Scientist: The target is a DUF1902 domain-containing protein from Parvibaculum sp.: MAGRLVIRAEWDEEAKVWIATSEDLPGLVTEAATVEQLIERAKAVIPELLEANGIAWDSSTPIHIMADRVEKFEATH

The starting nanobody, numbered sequentially along its chain, is: QVQLQESGGGLVQAGGSLRLSCAASGTTVSSNIMGWYRQAPGKQREWVAGILRGGRTVYADFVKGRFTISRDNAKNTVFLQMNSLKPEDTAVYYCNRNPNGLALLKGPWGKGTQVTVSS

Folding the sequences together gives this model.
Amino acid sequence: MAGRLVIRAEWDEEAKVWIATSEDLPGLVTEAATVEQLIERAKAVIPELLEANGIAWDSSTPIHIMADRVEKFEATH
Amino acid sequence: QVQLQESGGGLVQAGGSLRLSCAASGTTVSSNIMGWYRQAPGKQREWVAGILRGGRTVYADFVKGRFTISRDNAKNTVFLQMNSLKPEDTAVYYCNRNPNGLALLKGPWGKGTQVTVSS
Repeated sequence: MAGRLVIRAEWDEEAKVWIATSEDLPGLVTEAATVEQLIERAKAVIPELLEANGIAWDSSTPIHIMADRVEKFEATH
Repeated sequence: QVQLQESGGGLVQAGGSLRLSCAASGTTVSSNIMGWYRQAPGKQREWVAGILRGGRTVYADFVKGRFTISRDNAKNTVFLQMNSLKPEDTAVYYCNRNPNGLALLKGPWGKGTQVTVSS
């Protein structure tokens, strides 16, 4: 463990939701309409996933959220 | 009341294939994040694969392309196609649902379906 938990948030354009996964926490899979809601949902399950995966954790360990979204801009013609 | 019933397990030789089914009632599989999990004797239950509401699939690293999660919304059923099975895949397999992606590891759990891979 690198001393932080990395969560990757990826935008799903078809479903119109953010999807969170983590290589540090197998089984962390959640979705939400906003990044703020996604963070809340992820934080709610992280203690359970750490315990289930047998990972020792410190409550001071930071969560690192990395969000990725591709957007278009409209050029007015 | 939500009920999930696993089936399709069995005894198979290494290198073989099995297709597991998870029939749902009381909820729709497409309105949930659905997941497959497994538990071998003396080990903790571990996540195997998930399928999100929009149909995107995610897998644990140990799967390495051998398993495919899918669903049939008309039958309200989730599947796990398991190919190139290894003895270390021997476990009871469970499905579960998560309406918002939380608490994937909490119950209630069904009885599961036993997969036994012999060498």

All structures and outcomes here are computed predictions rather than measurements, and real binding may differ.

The first step changes nanobody Leu52 to Lys. The leucine rests against target Ile19, Val29 and Glu31. Can the variant out-bind the parent sequence?

Colleague: No, it is predicted to fall far short, with no reliable bound arrangement. A charge probably suits the nonpolar Ile19 and Val29 poorly, even with Glu31 nearby.

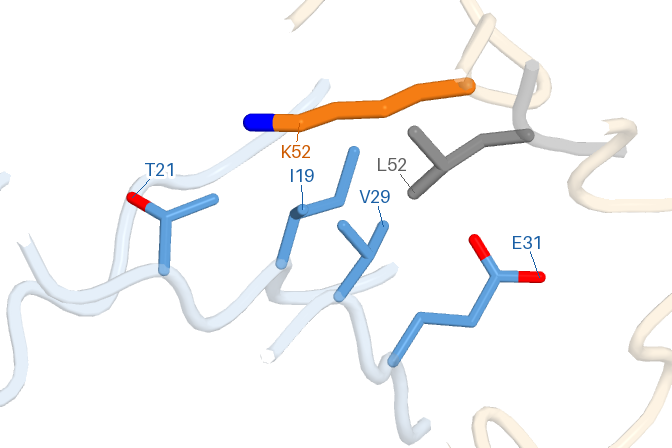
Leu52 to Lys, with the old side chain gray, the new one orange, and target Ile19, Thr21, Val29 and Glu31 blue. The close-ups each come from a single predicted structure, whose polar contacts are dashed; the text counts only contacts that most of the models share.

Scientist: Suppose we change Gly54 to Met and Arg56 to Val. The glycine grazes target Ala15, while the arginine forms a salt bridge with target Glu10 and touches Ile19. Is that an upgrade?

Colleague: No, a predicted downgrade, and the nanobody's placement becomes uncertain. Valine cannot form that salt bridge, though the methionine's bulk may also matter.

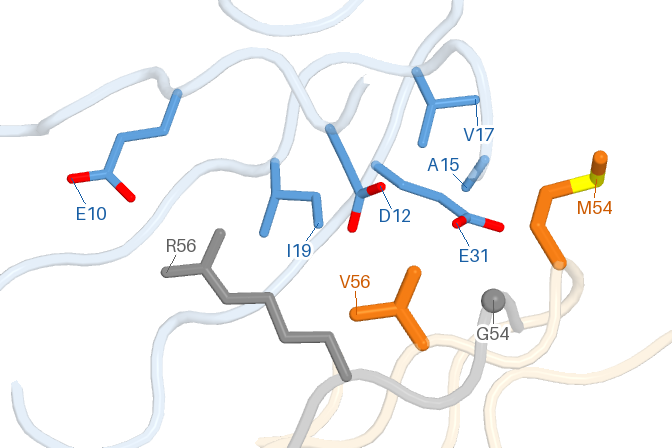
Gly54 to Met and Arg56 to Val, near target Glu10, Ala15 and Ile19.

Scientist: Take Leu52 to Lys, against target Ile19, Val29 and Glu31, together with Gly54 to Asn, beside Ala15. Stronger or weaker?

Colleague: Much weaker in the prediction, with no convincing complex. Lysine alone causes a large drop, so this says little about the asparagine.

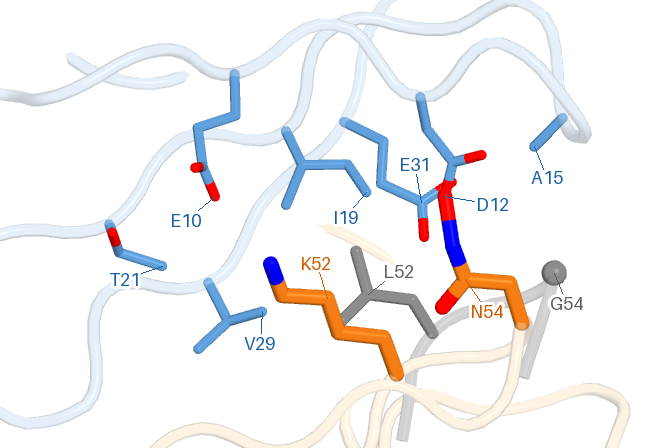
Leu52 to Lys and Gly54 to Asn, near target Ala15, Ile19, Val29 and Glu31.

Scientist: In the CDR3 loop, Leu104 has no steady partner and Leu105 touches target Ala52. Can Leu104 to Gln with Leu105 to Thr beat the parent sequence?

Colleague: No, it is a predicted tie, so both leucines stay. Gln104 finds no steady partner either, and Thr105 still reaches target Ala52, which may explain why little changes.

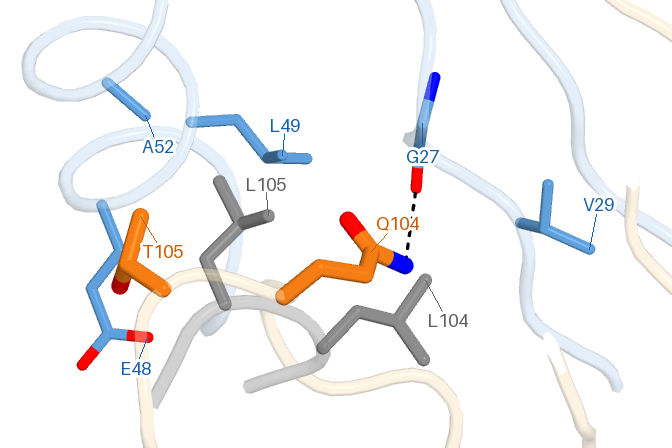
Leu104 to Gln and Leu105 to Thr, near target Glu48, Leu49 and Ala52.

Scientist: Suppose we change Gly101 to Leu and Leu105 to Ile. The glycine brushes target Val29, Thr30 and Val45, and the leucine meets Ala52. An upgrade?

Colleague: No, a computed downgrade, without a dependable binding position. A leucine may not fit where the glycine sits, but the two effects cannot be separated.

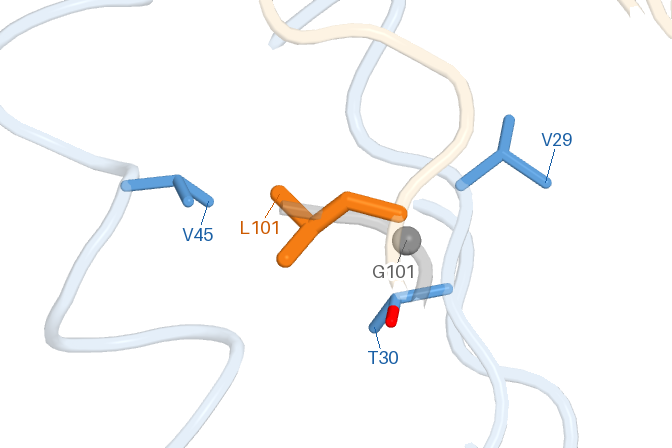
Gly101 to Leu, near target Val29, Thr30 and Val45.

Scientist: Ile33, in CDR1, lies against target Thr30 and Glu31. Does Ile33 to Thr make binding stronger or weaker?

Colleague: Weaker, as modelled. The threonine only grazes target Val29, suggesting that a smaller, more polar side chain covers this strand poorly.

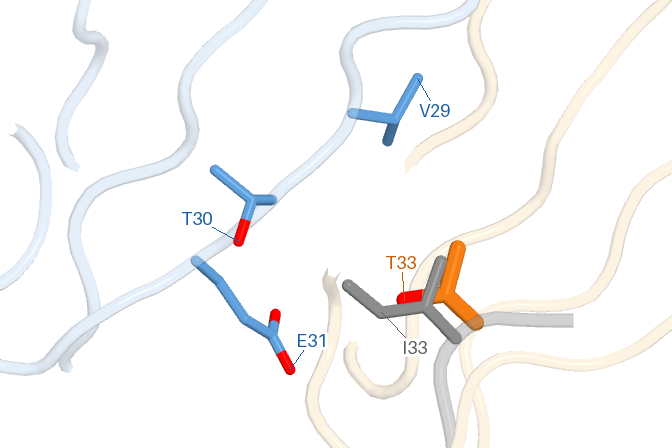
Ile33 to Thr, near target Val29, Thr30 and Glu31.

Scientist: Can Ile33 to Leu, at that same contact with target Thr30 and Glu31, out-bind the parent sequence?

Colleague: No, it is expected to fall short. The leucine keeps only Glu31. Nanobody Ala103 gains contact with target Gly27, while Leu105 leaves target Ala52. Since the size is unchanged, isoleucine's branching probably matters.

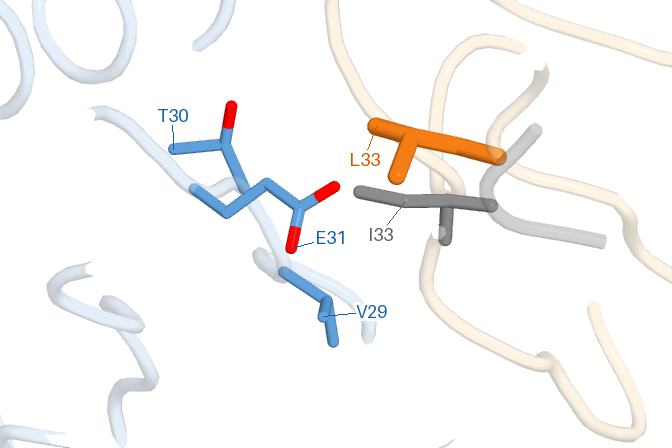
Ile33 to Leu, near target Val29, Thr30 and Glu31.

Scientist: Val58 touches target Val29, and Lys106 forms a salt bridge with target Glu48. Would Val58 to Ser with Lys106 to Val be an upgrade?

Colleague: No, a large predicted downgrade, leaving no trustworthy docking. The pair removes a nonpolar side chain and a complementary charge, and either loss could be responsible.

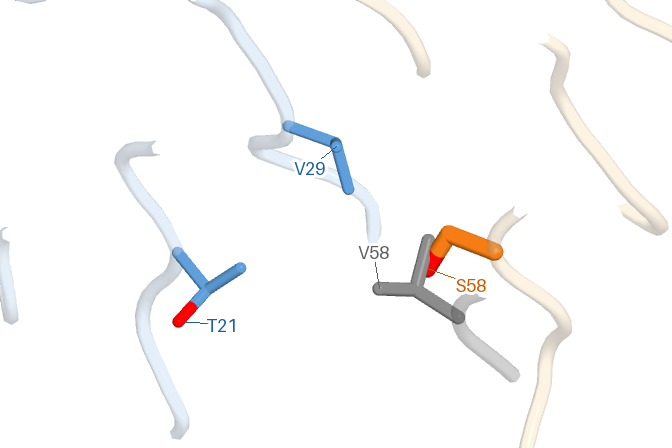
Val58 to Ser, near target Thr21 and Val29.

Scientist: Now Arg56 to Asn alone, replacing the partner of target Glu10 and Ile19. Stronger or weaker?

Colleague: Weaker by prediction, and the complex is poorly defined. Asparagine, like valine earlier, lacks arginine's reach and charge, so those properties probably count here.

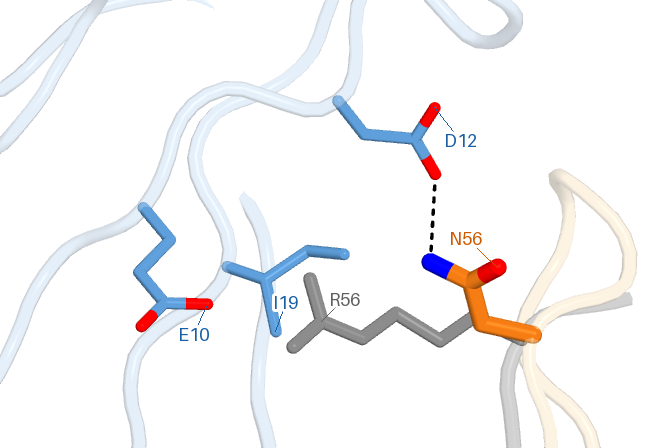
Arg56 to Asn, near target Glu10, Asp12 and Ile19.

Scientist: Leu52 to Val shortens the side chain facing target Ile19, Val29 and Glu31. Can it beat the parent sequence?

Colleague: No, predicted binding ties, so leucine stays. Valine keeps only Ile19, and nanobody Asn100 loses its backbone hydrogen bond to target Thr30. New packing may compensate, with Arg56 against target Glu10 and Val58 against target Thr21.

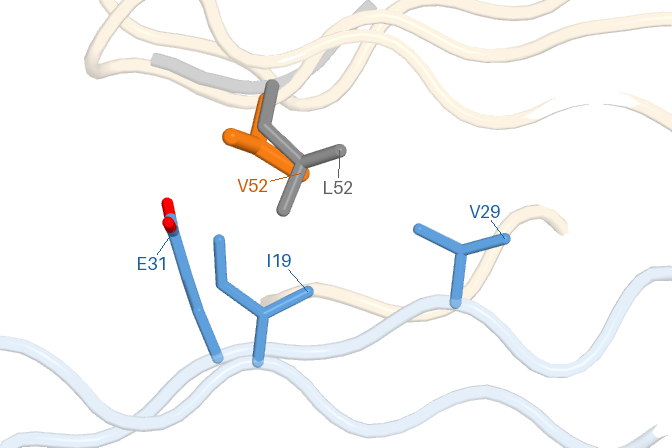
Leu52 to Val, near target Ile19, Val29 and Glu31.

Scientist: Suppose we combine Leu52 to Ile, on that same patch, with Leu105 to Pro, at the contact with target Ala52. An upgrade?

Colleague: No, a steep computed downgrade, with no reliable fit. Proline might distort CDR3, or isoleucine might sit awkwardly, but neither is tested alone.

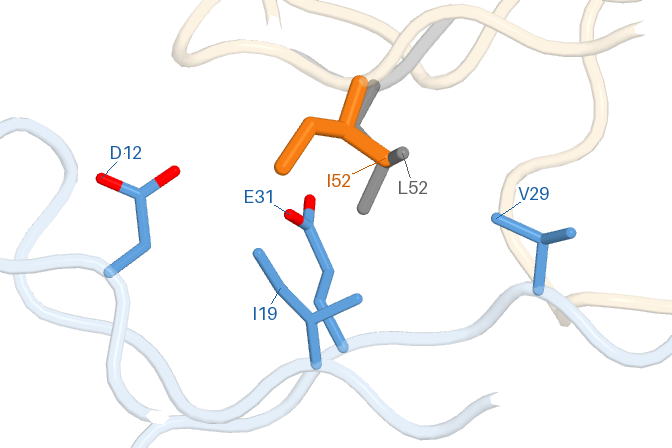
Leu52 to Ile, near target Ile19, Val29 and Glu31.

Scientist: Pro99, in CDR3, makes no lasting contact with the target. Is Pro99 to Thr stronger or weaker?

Colleague: Stronger in the prediction, and it becomes the parent sequence. Thr99 makes no lasting contact either. However, nanobody Asn98 gains a hydrogen bond to the backbone of target Val29, while Asn100 loses its backbone bond to target Thr30. Removing proline may let the loop settle differently.

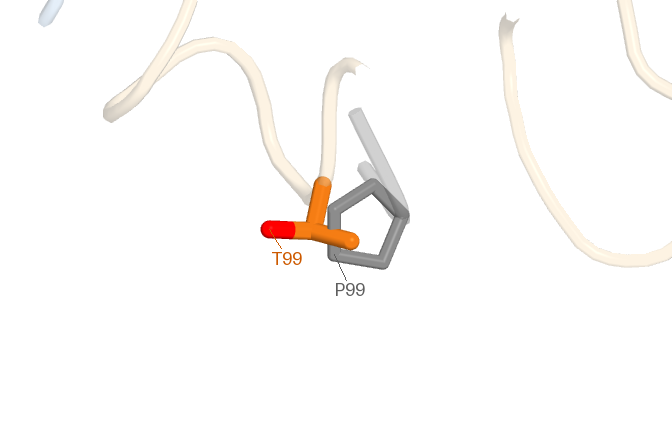
Pro99 to Thr, with no target residue close enough to draw.

Scientist: Leu102 now skims target Ala44, Val45 and Glu48, and Leu104 touches target Leu49. Can Leu102 to Val with Leu104 to Pro out-bind this parent sequence?

Colleague: Yes, it is predicted to, and both carry forward. Val102 just brushes target Val45, while Pro104 lies against Val45, Glu48 and Leu49 on the target helix. Nanobody Asn100 gains a hydrogen bond to the backbone of target Glu31. Proline's ring may fit the helix and steady the loop, though either replacement could contribute.

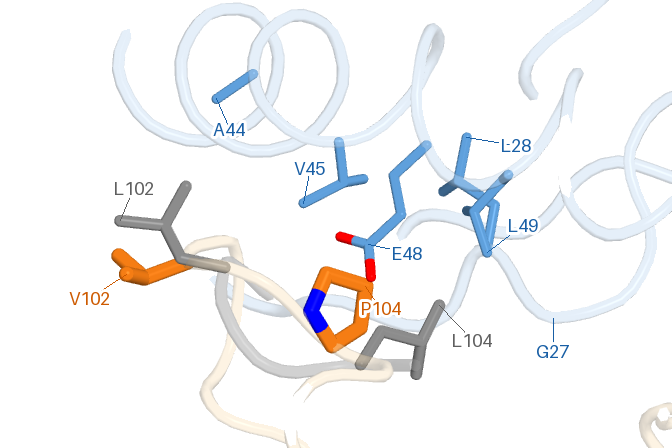
Leu102 to Val and Leu104 to Pro, near target Ala44, Val45, Glu48 and Leu49.

Scientist: Ile33 now spans target Val29, Thr30 and Glu31. Would Ile33 to Leu be an upgrade in this setting?

Colleague: No, a large modelled downgrade. Leucine misses Val29, and nanobody Asn100 loses hydrogen bonds to target Thr30 and the Glu31 backbone. Isoleucine's shape may help hold CDR3 against the strand.

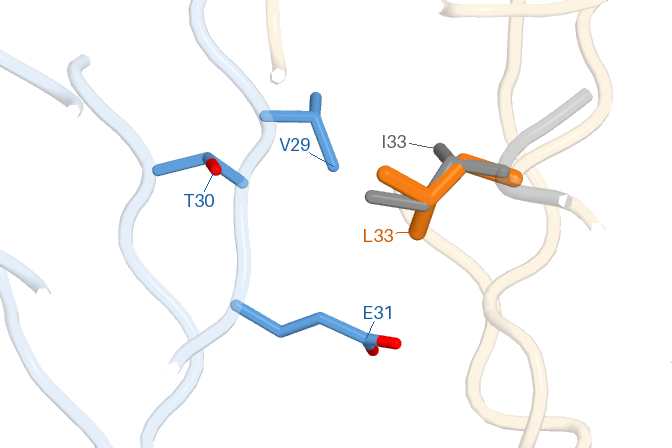
Ile33 to Leu, beside target Val29, Thr30 and Glu31.

Scientist: And Ile33 to Thr, at those same three contacts: stronger or weaker?

Colleague: Much weaker, by prediction. Threonine keeps only target Val29, and Asn100 loses its hydrogen bond to target Thr30. Two like-charge pairs separate, nanobody Arg53 from target Arg41 and nanobody Asp61 from target Glu23, but that apparently cannot offset the losses.

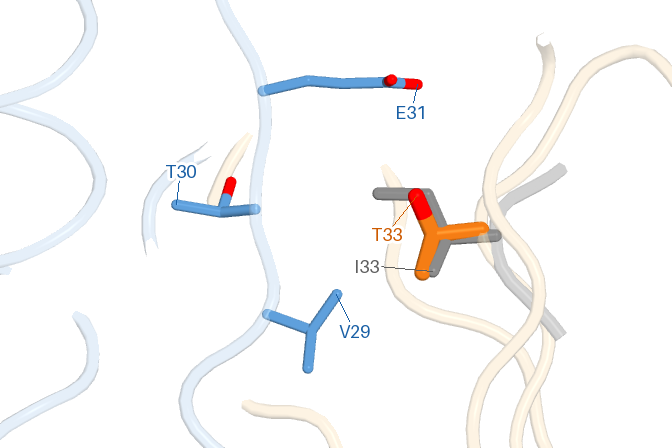
Ile33 to Thr, beside target Val29, Thr30 and Glu31.

Scientist: Leu52 touches target Ile19, Val29 and Glu31. Leu105 now meets target Glu48 and Leu49, with its backbone hydrogen-bonded to Glu48. Can Leu52 to Phe with Leu105 to Phe beat the parent sequence?

Colleague: Yes, predicted binding improves, and both are kept. Phe52 covers target Ile19, Thr21 and Val29, and Phe105 meets target Glu48 and Ala52. Nanobody Arg53 reaches target Ala15, Asn100 pairs backbone to backbone with target Glu31, and the Gly101 backbone bonds to target Thr30. The same like-charge pairs separate, though Asn98 loses its bond to target Val29. The larger rings may fill the interface better, but their individual shares are unknown.

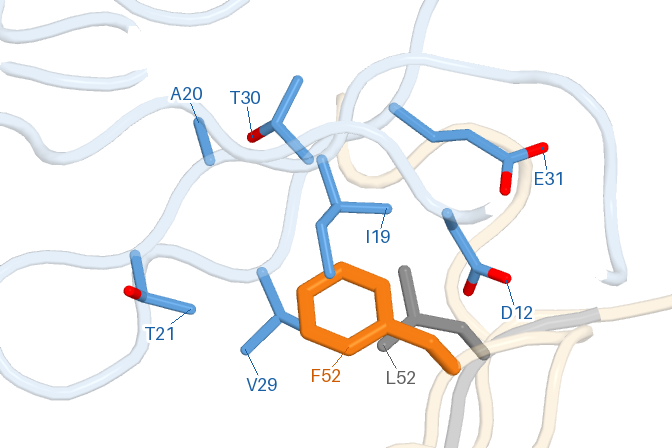
Leu52 to Phe, near target Ile19, Thr21, Val29 and Glu31.

Scientist: Suppose we change Pro104 to Glu and Phe105 to Asn. The proline touches target Val45, Glu48 and Leu49, and the phenylalanine Glu48 and Ala52. An upgrade?

Colleague: No, an expected downgrade. Neither new residue holds a steady contact. Nanobody Asn100 and Val102 leave target Arg41, and the backbone pairing with target Glu31 goes, although Gly54 gains a backbone bond to target Asp12. These polar side chains probably cover the helix poorly, and target Glu48 may repel the glutamate.

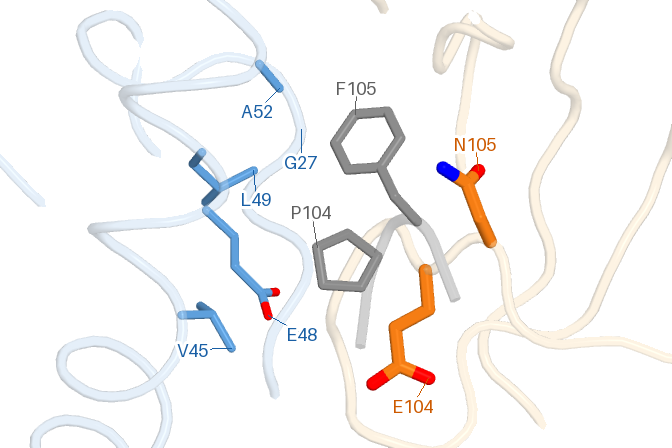
Pro104 to Glu and Phe105 to Asn, near target Val45, Glu48, Leu49 and Ala52.

Scientist: Ile33 spans target Val29, Thr30 and Glu31, while nanobody Asn98 only skims Val29. Is Ile33 to Tyr with Asn98 to Ile stronger or weaker?

Colleague: Far weaker, as computed. Both new residues touch target Val29, and Phe105 gains target Leu49. But nanobody Trp47 loses Val29, and target Glu31 loses its packing with Arg53 and its backbone bond with Asn100. The pair may crowd the strand and displace its other partners.

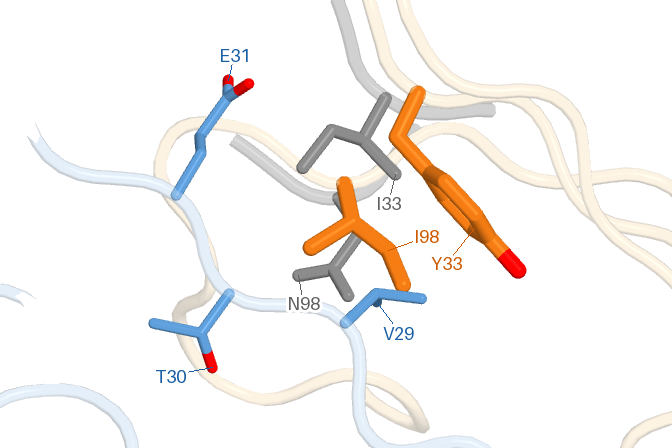
Ile33 to Tyr and Asn98 to Ile, near target Val29, Thr30 and Glu31.

Scientist: Which design is best overall?

Colleague: The one carrying Leu52 to Phe, Pro99 to Thr, Leu102 to Val, Leu104 to Pro and Leu105 to Phe. It is predicted to bind far better than the starting nanobody, with a confidently modelled interface.

Its sequence is: QVQLQESGGGLVQAGGSLRLSCAASGTTVSSNIMGWYRQAPGKQREWVAGIFRGGRTVYADFVKGRFTISRDNAKNTVFLQMNSLKPEDTAVYYCNRNTNGVAPFKGPWGKGTQVTVSS

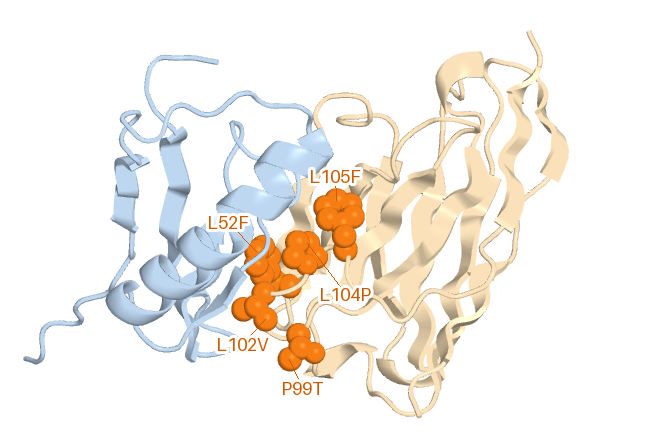
The whole final complex, with the target pale blue, the nanobody pale orange, and side chains that differ from the start as orange spheres.

Scientist: So what does this target want from a binder?

Colleague: The predictions favor nonpolar cover for the target's strands. That means Ile33 across target Val29 to Glu31, framework Trp47 on target Pro26, Gly27 and Val29, and Val58 on target Thr21 and Val29. Position 52 suits a hydrophobic residue against target Ile19: leucine and valine tie, and phenylalanine appears in the best design. Positive charges flank this patch, with Arg53 pairing with target Glu31 and Arg56 with target Glu10.

In CDR3, they favor threonine over proline at 99, and backbone hydrogen bonds from Asn100 and Gly101 to target Glu31 and Thr30. Nonpolar Val102, Pro104 and Phe105 line the target helix, although their support comes only from paired replacements.

They argue against lysine at 52, losing Arg56, and replacing Ile33, even with leucine. Less certainly, because the changes come in pairs, they also disfavor bulk at 101, proline at 105, giving up Val58 and Lys106 together, and making both Pro104 and Phe105 polar.